# Reshaping a minibinder against a bacterial rhodanese domain

The starting design was a 64-residue helical minibinder that lay with its second helix across the target, a bacterial rhodanese domain-containing protein.

Target sequence: MTGDISREELKAKMGRGDEFVLVDALSSEHYGSSHLPGATNLPYEFVDEAESLLPDKDAEIVVYCMNVDCEASTEEARELEGMGYRNVRHYAEGKQDWMRAGLPVEGKRASERSRL

Starting binder sequence: QLFDFDAEFIKFLPYAIKKIREKIKRNPNLDDEDLIFFIYFNVDFYIAMFKRKLRKKLKKLLKQ

Predicted complex (target, then binder):
């Protein structure tokens, strides 16, 4: 159930309108600046509050952060699995990979720097 | 300003420095911009780990 998801697989899920929850593990400042379309923010420091944001333990959840060096999403995915979330996927290459591919983002800086 | 976050962050600084040194060692051709991005986002994670620990401790104290 758990495992990595590629940029292309995630893009395809969005294009099909698949039901899943996209979770940005970065700080609220980074999330507010830019985030993947439709992402909700669960900063790692708040991971213990996951049930209020993610009430369905069977939902498909995709977690990401900035890039392959960002440990927040790896550790958050692990913590969610430990809390009983059964279908956690990890977009390890994260927001940097998404933006470098020219894909759109949301947030305060989305219209100013679509590639960042 | 407040005691809590800055003082507790200093306790995690040796771990952050260790991780930065490991990154440089494993990636000898790392340029300055890549290193800055690594520091910026990985230090954020170490701060978040620390904040999570504090939140758990405070919730325990306030439960009474």
């Amino acid at each position: 159930m758990t495992g990595d998801i590629s940029r292309e697989e995630l893009k395809a899920k969005m294009g099909r309108g698949d039901e899943f929850v996209l979770v940005d593990a970065l700080s609220s400042e980074h999330y507010g600046s830019s985030h993947l379309p439709g992402a909700t923010n669960l900063p790692y420091e708040f991971v213990d509050e996951a049930e209020s944001l993610l009430p369905d333990k069977d939902a498909e959840i995709v977690v990401y952060c900035m890039n392959v060096d960002c440990e927040a999403s790896t550790e958050e995915a692990r913590e969610l699995e430990g809390m009983g979330y059964r279908n956690v996927r990890h977009y390890a290459e994260g927001k940097q990979d998404w933006m470098r591919a020219g894909l759109p983002v949301e947030g305060k800086r989305a219209s100013e720097r679509s590639r960042l | 300003q407040l005691f809590d976050f800055d003082a507790e962050f200093i306790k995690f600084l040796p771990y952050a420095i260790k991780k930065i040194r490991e990154k440089i060692k494993r990636n000898p051709n790392l340029d300055d911009e890549d290193l800055i991005f690594f520091i910026y986002f990985n230090v954020d994670f170490y701060i978040a780990m620390f904040k999570r620990k504090l939140r758990k401790k405070l919730k325990k104290l306030l439960k009474q």

All the structures and binding outcomes here were computed, and none was measured.

Near one end of that helix, the binder's Phe38 rested on target Asp69, which also formed a salt bridge with Lys23 from the binder's first helix. Binder Tyr40, Phe41 and Asp44 gathered around target His30, with Phe41 also touching target Met66. In the middle, binder Phe45 sat against target Tyr44, Glu71, Ala72 and Glu75, while binder Ala48 and Met49 leaned on the same tyrosine. Farther along, binder Lys51, Arg52, Arg55 and Lys59 faced an acidic target surface that included Glu45, Asp48, Glu49 and Glu79.

Each step altered the parent sequence, meaning the best design up to that point.

## Step 1: F41E/K51L

Should F41E/K51L be made, the prediction ran, recognition of the target would deteriorate. Binder Phe41 had lain against target His30 and Met66, and Lys51 against target Glu45. The variant could not be placed reliably, so its contacts were unknown. Adding a negative charge and removing a positive one plausibly suited this acidic surface poorly. Both changes were dropped.

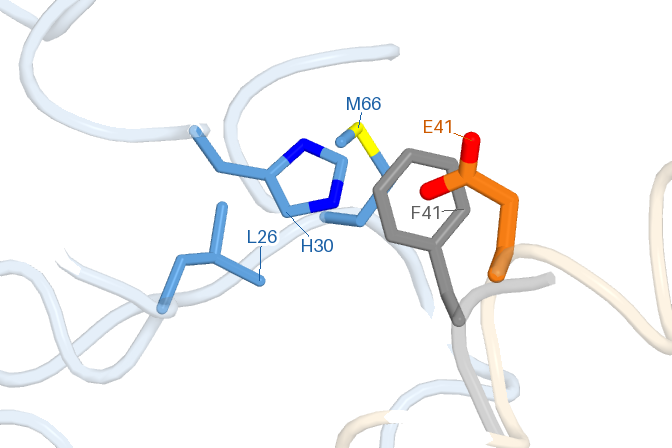
F41E beside target Leu26, His30 and Met66, with the old side chain in gray, the new one in orange and target residues in blue. These views use one predicted model apiece and draw its polar contacts as dashes; the discussion ignores those that don't recur across predictions.

## Step 2: M49L

Swapping in M49L left an about equally good binder in the prediction. Leucine leaned on target Tyr44 as methionine had, suggesting that either hydrophobic side chain could serve. Binder Tyr40 gained a hydrogen bond to target His30, and Lys51 a salt bridge to target Glu45, without evident benefit. The parent sequence stayed as it was.

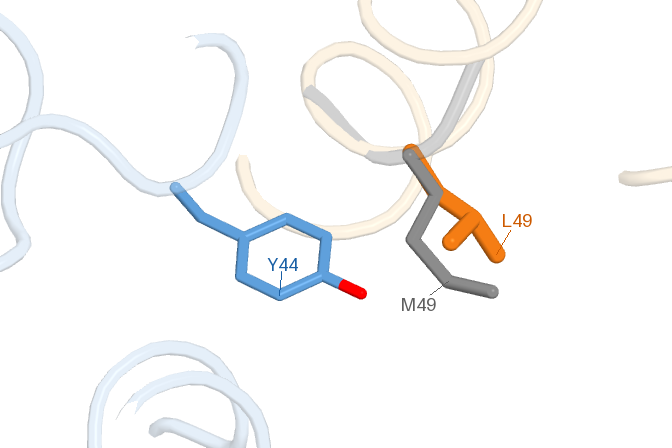
M49L beside target Tyr44.

## Step 3: K23E/F37R/F41W/A48T

The complex with the K23E/F37R/F41W/A48T variant was predicted to hold far less tightly than that of the parent sequence. No dependable pose emerged. Binder Lys23 had paired with target Asp69, so a glutamate there probably brought repulsion. But the variant also put a charge at position 37, which had grazed target Gln96, a larger ring by target His30 and Met66, and a branched residue by target Tyr44. The blame could not be divided, and nothing was kept.

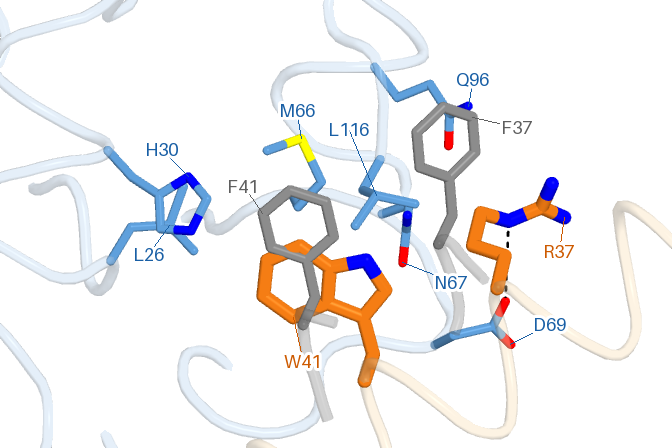
F41W and F37R with nearby target residues, including His30, Met66, Gln96 and Leu116.

## Step 4: F41Q

What F41Q did, basically, was boost predicted binding. The binder's phenylalanine had touched target His30 and Met66. Glutamine kept the Met66 contact and added a hydrogen bond to target Asn67, while binder Lys23 moved its salt bridge from target Asp69 to Glu71.

A neutral amide seemed to suit this loop, since it could both donate and accept hydrogen bonds without adding negative charge. That might distinguish it from the glutamate of step 1, although that change had not been tried alone. Gln41 entered the parent sequence.

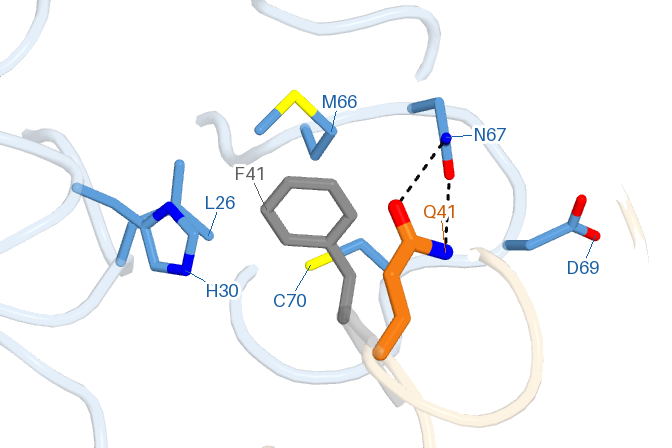
F41Q with nearby target residues, including His30, Met66 and Asn67.

## Step 5: F45K/Y46H/K51R/R55K

The F45K/Y46H/K51R/R55K form of the binder was modelled as gripping the target far less tightly, and its placement was uncertain. Binder Phe45 had covered the patch around target Tyr44 and Ala72, whereas Tyr46 had only brushed target Glu71. Binder Lys51 and Arg55, along target Glu45 and Phe46, were replaced by residues of the same charge. Losing the central ring was therefore the likeliest cause, though it was not isolated. The changes were discarded.

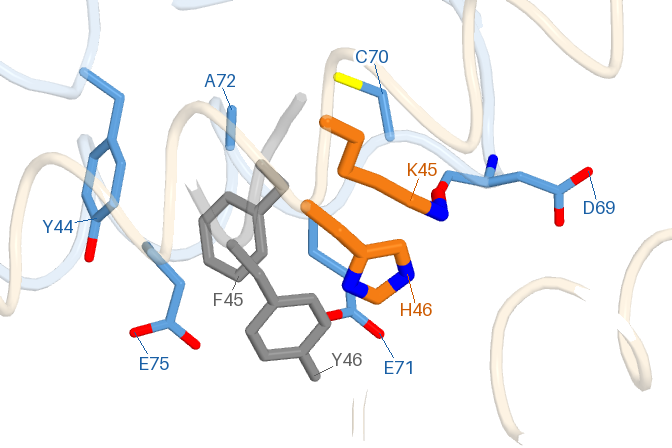
F45K and Y46H near target Tyr44, Glu71, Ala72 and Glu75.

## Step 6: N27R/F38L

Assessed with N27R/F38L, the binder outperformed the parent sequence in predicted binding. Asn27, in the binder's loop, had made no lasting contact, but arginine reached target Asp69 and formed a salt bridge. Binder Leu38 rested on that aspartate as phenylalanine had, and binder Lys23 gained a hydrogen bond to its backbone. The added charge pairing was a reasonable explanation, though the smaller leucine may also have helped. Both changes were carried forward.

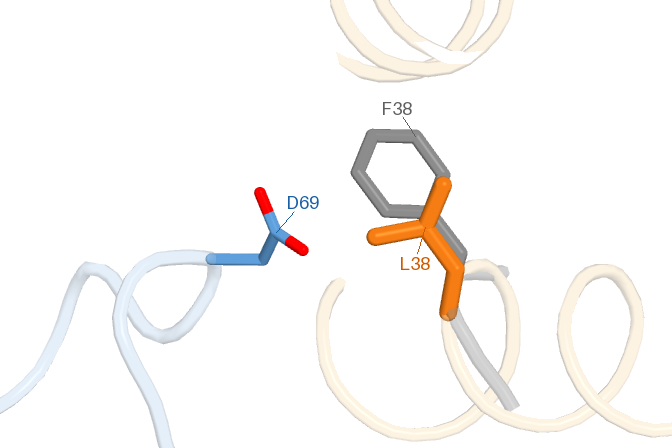
F38L beside target Asp69.

## Step 7: F45Y

With F45Y made, recognition of the target was expected to deteriorate. Tyrosine touched the same target residues as phenylalanine, namely Tyr44, Glu71, Ala72 and Glu75, and binder Lys51 even gained a salt bridge to target Glu45. The contacts thus did not explain the loss. Perhaps the added hydroxyl was crowded, or shed water without finding a partner. Phe45 stayed.

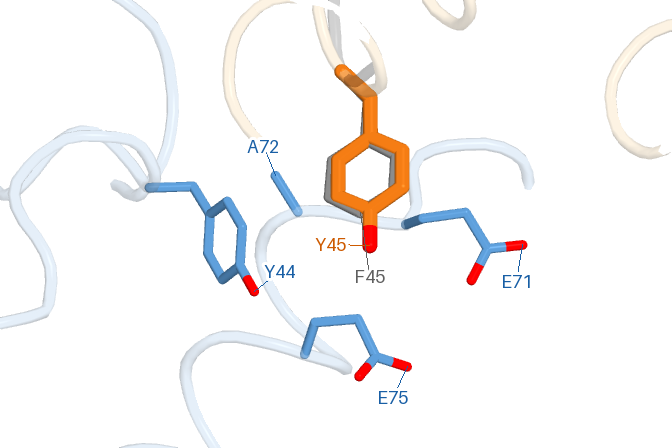
F45Y among target Tyr44, Glu71, Ala72 and Glu75.

## Step 8: N42Q

Swapping in N42Q gave a stronger predicted binder. Binder Asn42 had hardly reached target Asp69 and Glu71. Glutamine, longer by a methylene group, made a hydrogen bond to the Asp69 backbone. Binder Lys23 gave up its own bond to that backbone and its packing against Glu71, settling against Asp69 in a salt bridge. The extra reach apparently let the binder engage both the backbone and the charge of that target residue. Gln42 was kept.

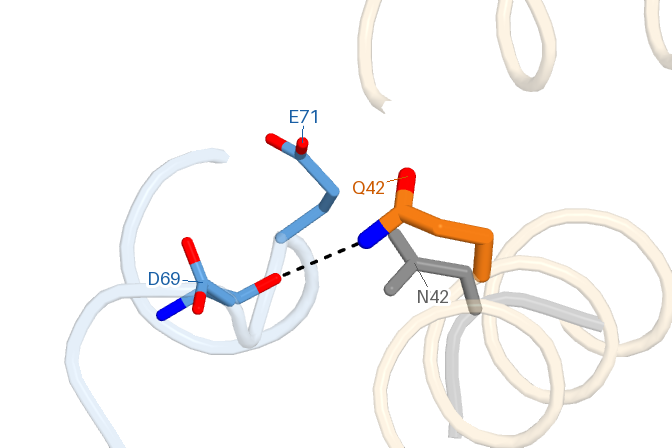
N42Q beside target Asp69 and Glu71.

## Step 9: D31S/K56R

The complex with the D31S/K56R variant was computed to hold about as tightly as that of the parent sequence. Position 31, in the binder's loop, had no steady partner either way. Binder Lys56 had only skimmed target Asp48, while arginine lay against it and formed a salt bridge. Competition from water may have made that bridge worth little. Neither change was adopted at this step.

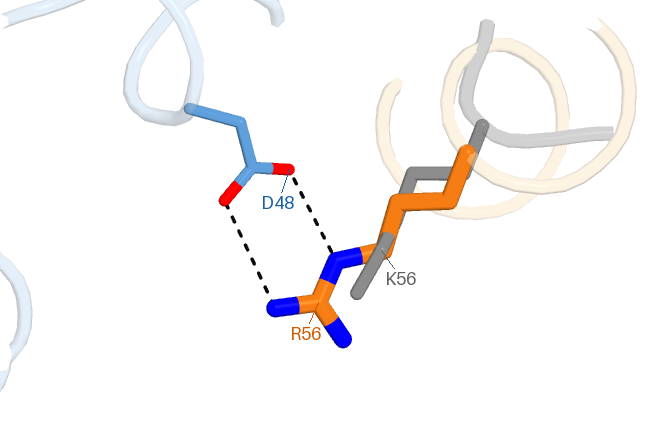
K56R beside target Asp48.

## Step 10: L38N/A48R/R52Y/K59N

What L38N/A48R/R52Y/K59N did was sharply reduce predicted binding. New contacts did appear: binder Asn38 hydrogen-bonded to target Asp69, where leucine had packed, and Arg48 reached target Ala25, Leu26 and Glu45, where alanine had offered little.

However, binder Tyr52, despite keeping much of the packing and bonding to target Glu79, lost arginine's salt bridges to target Asp48 and Glu79 and its hydrogen bond to target Tyr44. The bridges from binder Lys59 to target Glu49 and from binder Lys23 to target Asp69 also disappeared. These losses probably outweighed the gains, and the parent sequence stood.

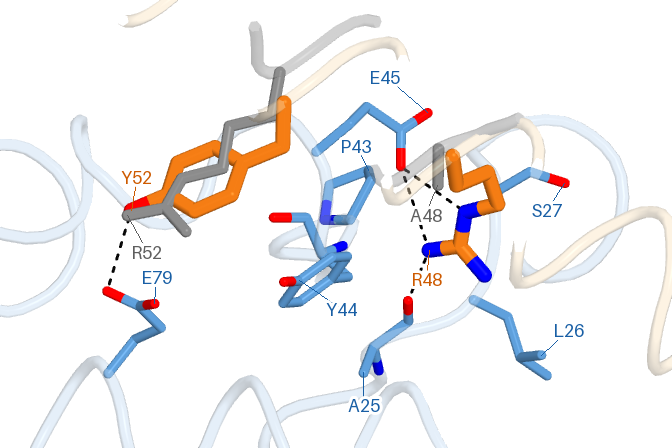
R52Y and A48R with nearby target residues, including Ala25, Leu26, Tyr44, Glu45 and Glu79.

## Step 11: K51R

The K51R form gripped the target about as tightly as the parent sequence in the prediction. Lysine had already lain against target Glu45, and arginine added a salt bridge to it. Lysine had made that same bridge in some earlier variants, so arginine may have offered little that was new. The parent sequence was left alone.

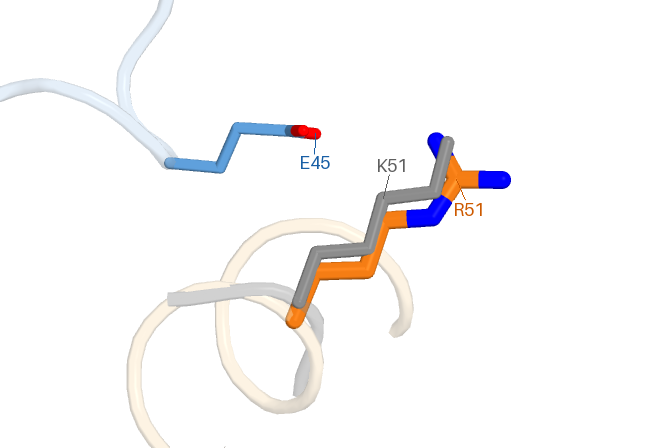
K51R beside target Glu45.

## Step 12: D44E/I47M/K51R/K56R

Assessed with D44E/I47M/K51R/K56R, the binder was predicted to outperform the parent sequence. Binder Asp44 by then scarcely reached target His30, whereas the longer glutamate lay against it and made a hydrogen bond. Binder Arg51 and Arg56 formed salt bridges with target Glu45 and Asp48, respectively. Binder position 47 had no steady contact before or after.

The arginines had made little difference in steps 9 and 11, which pointed toward Glu44, but a joint effect or an indirect contribution from Met47 remained possible. All four changes were carried forward.

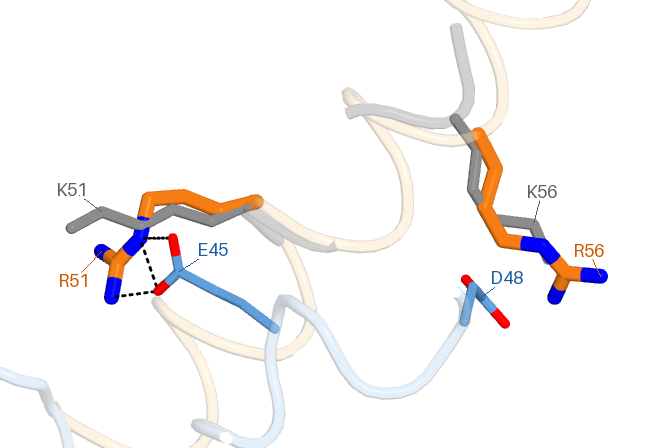
K51R and K56R beside target Glu45 and Asp48.

## Step 13: Q41F/Q42H/R51K/R56K

Should Q41F/Q42H/R51K/R56K be made, the prediction went, recognition would deteriorate greatly. The binder's restored Phe41 touched target Met66 and Cys70 but lost the hydrogen bond to target Asn67. Binder His42 kept the backbone bond to target Asp69 and added a bond to target Glu71. Binder Lys56 still paired with target Asp48, while Lys51 lacked the bridge to target Glu45.

Elsewhere, binder Lys23 let go of target Asp69 and Phe37 of target Met66, although binder Tyr40 and Ala48 gained contacts. Neighboring rings at 41 and 42 may have disturbed the fit against the target loop. None of the changes was kept.

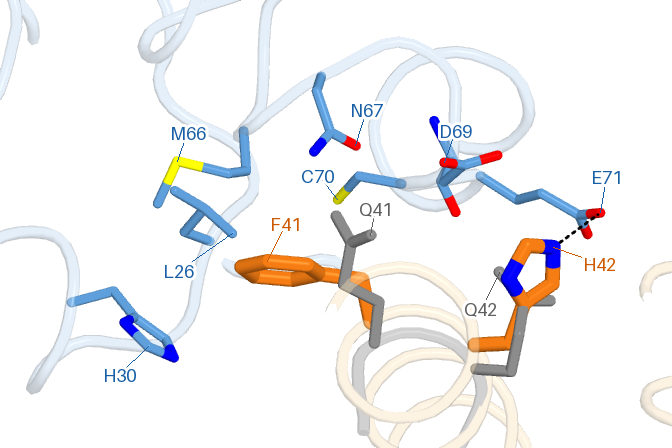
Q41F and Q42H with nearby target residues, including Met66, Asn67, Asp69, Cys70 and Glu71.

## Step 14: F37W/Y40S/F45K/K59H

Swapping in F37W/Y40S/F45K/K59H left a far weaker predicted binder, without a trustworthy pose. In the parent sequence, Phe37 had rested on target Met66 and Leu116, Tyr40 had grazed target His30, Phe45 had covered the central patch, and Lys59 had paired with target Glu49. As in step 5, lysine at 45 accompanied a large loss, which strengthened the suspicion against it without isolating it. The variant was set aside.

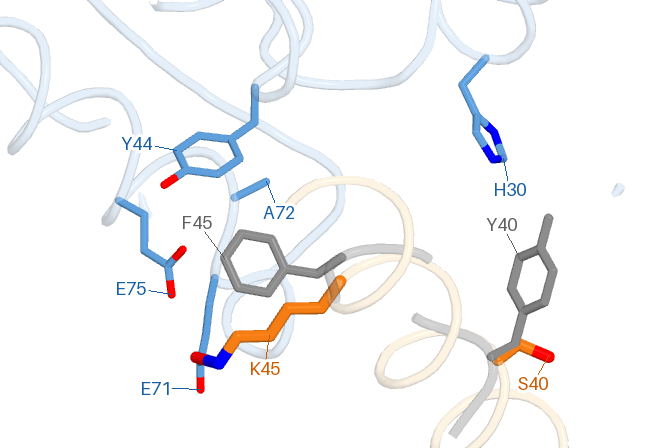
F45K and Y40S near target His30, Tyr44, Glu71, Ala72 and Glu75.

## Step 15: F5I

The complex with the F5I variant was modelled as about as tight as that of the parent sequence. Neither side chain at this position on the binder's first helix made steady contact with the target, which probably explained the indifference. Phe5 remained.

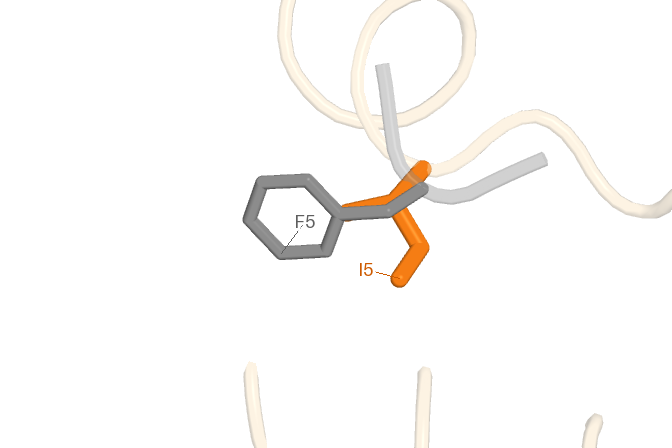
F5I, with no target residue near enough to be drawn.

## Step 16: A48Y

What A48Y did was reduce predicted binding. Binder Ala48 had lightly touched target Tyr44 and Glu45, and tyrosine pressed against target Ser27 and Glu45. The added contact did not account for the decline, though a large ring may have fitted awkwardly where the helix ran close to the target. Alanine was retained.

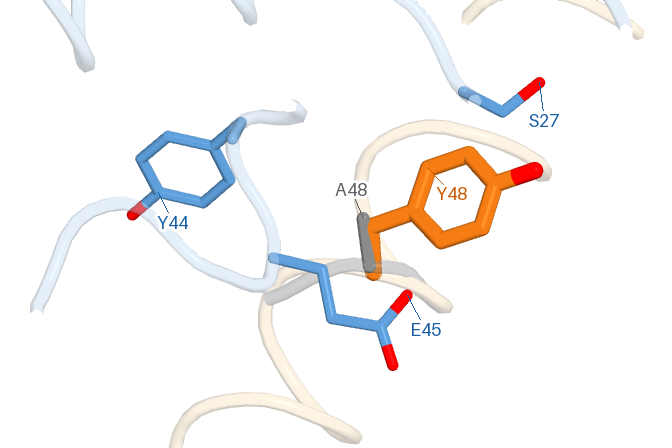
A48Y beside target Ser27, Tyr44 and Glu45.

## The design with N27R/F38L/F41Q/N42Q/D44E/I47M/K51R/K56R

The best design was the one from step 12, which also carried the changes of steps 4, 6 and 8. Its predicted binding was far better than that of the starting design, and its interface was modelled with confidence.

Final binder sequence: QLFDFDAEFIKFLPYAIKKIREKIKRRPNLDDEDLIFLIYQQVEFYMAMFRRKLRRKLKKLLKQ

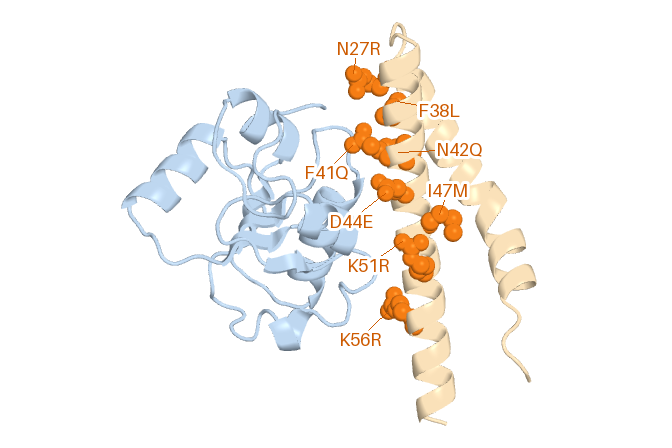
The whole final complex, with the target in pale blue, the binder in pale orange and side chains that differ from the start as orange spheres.

So what did this target want? At the center, the predictions favored phenylalanine at binder position 45, against target Tyr44, Glu71, Ala72 and Glu75. Along the nearby target loop, they favored long neutral amides, with binder Gln41 bonding to target Asn67 and Gln42 to the backbone of target Asp69. Binder Lys23 and Arg27 supplied positive charge around that aspartate, Leu38 and Phe37 provided hydrophobic packing, and Glu44 reached target His30.

At the other end, the favored designs stayed basic. Binder Arg52 bridged target Asp48 and Glu79, supported by positive side chains at 51, 55, 56 and 59, although trading lysine for arginine was not enough by itself.

The predictions argued against tyrosine at binder positions 45 and 48. Less certainly, because the changes came in groups, they also disfavored lysine at 45, acids at 23 or 41, rings at both 41 and 42, and the loss of positive charge at 51, 52 or 59.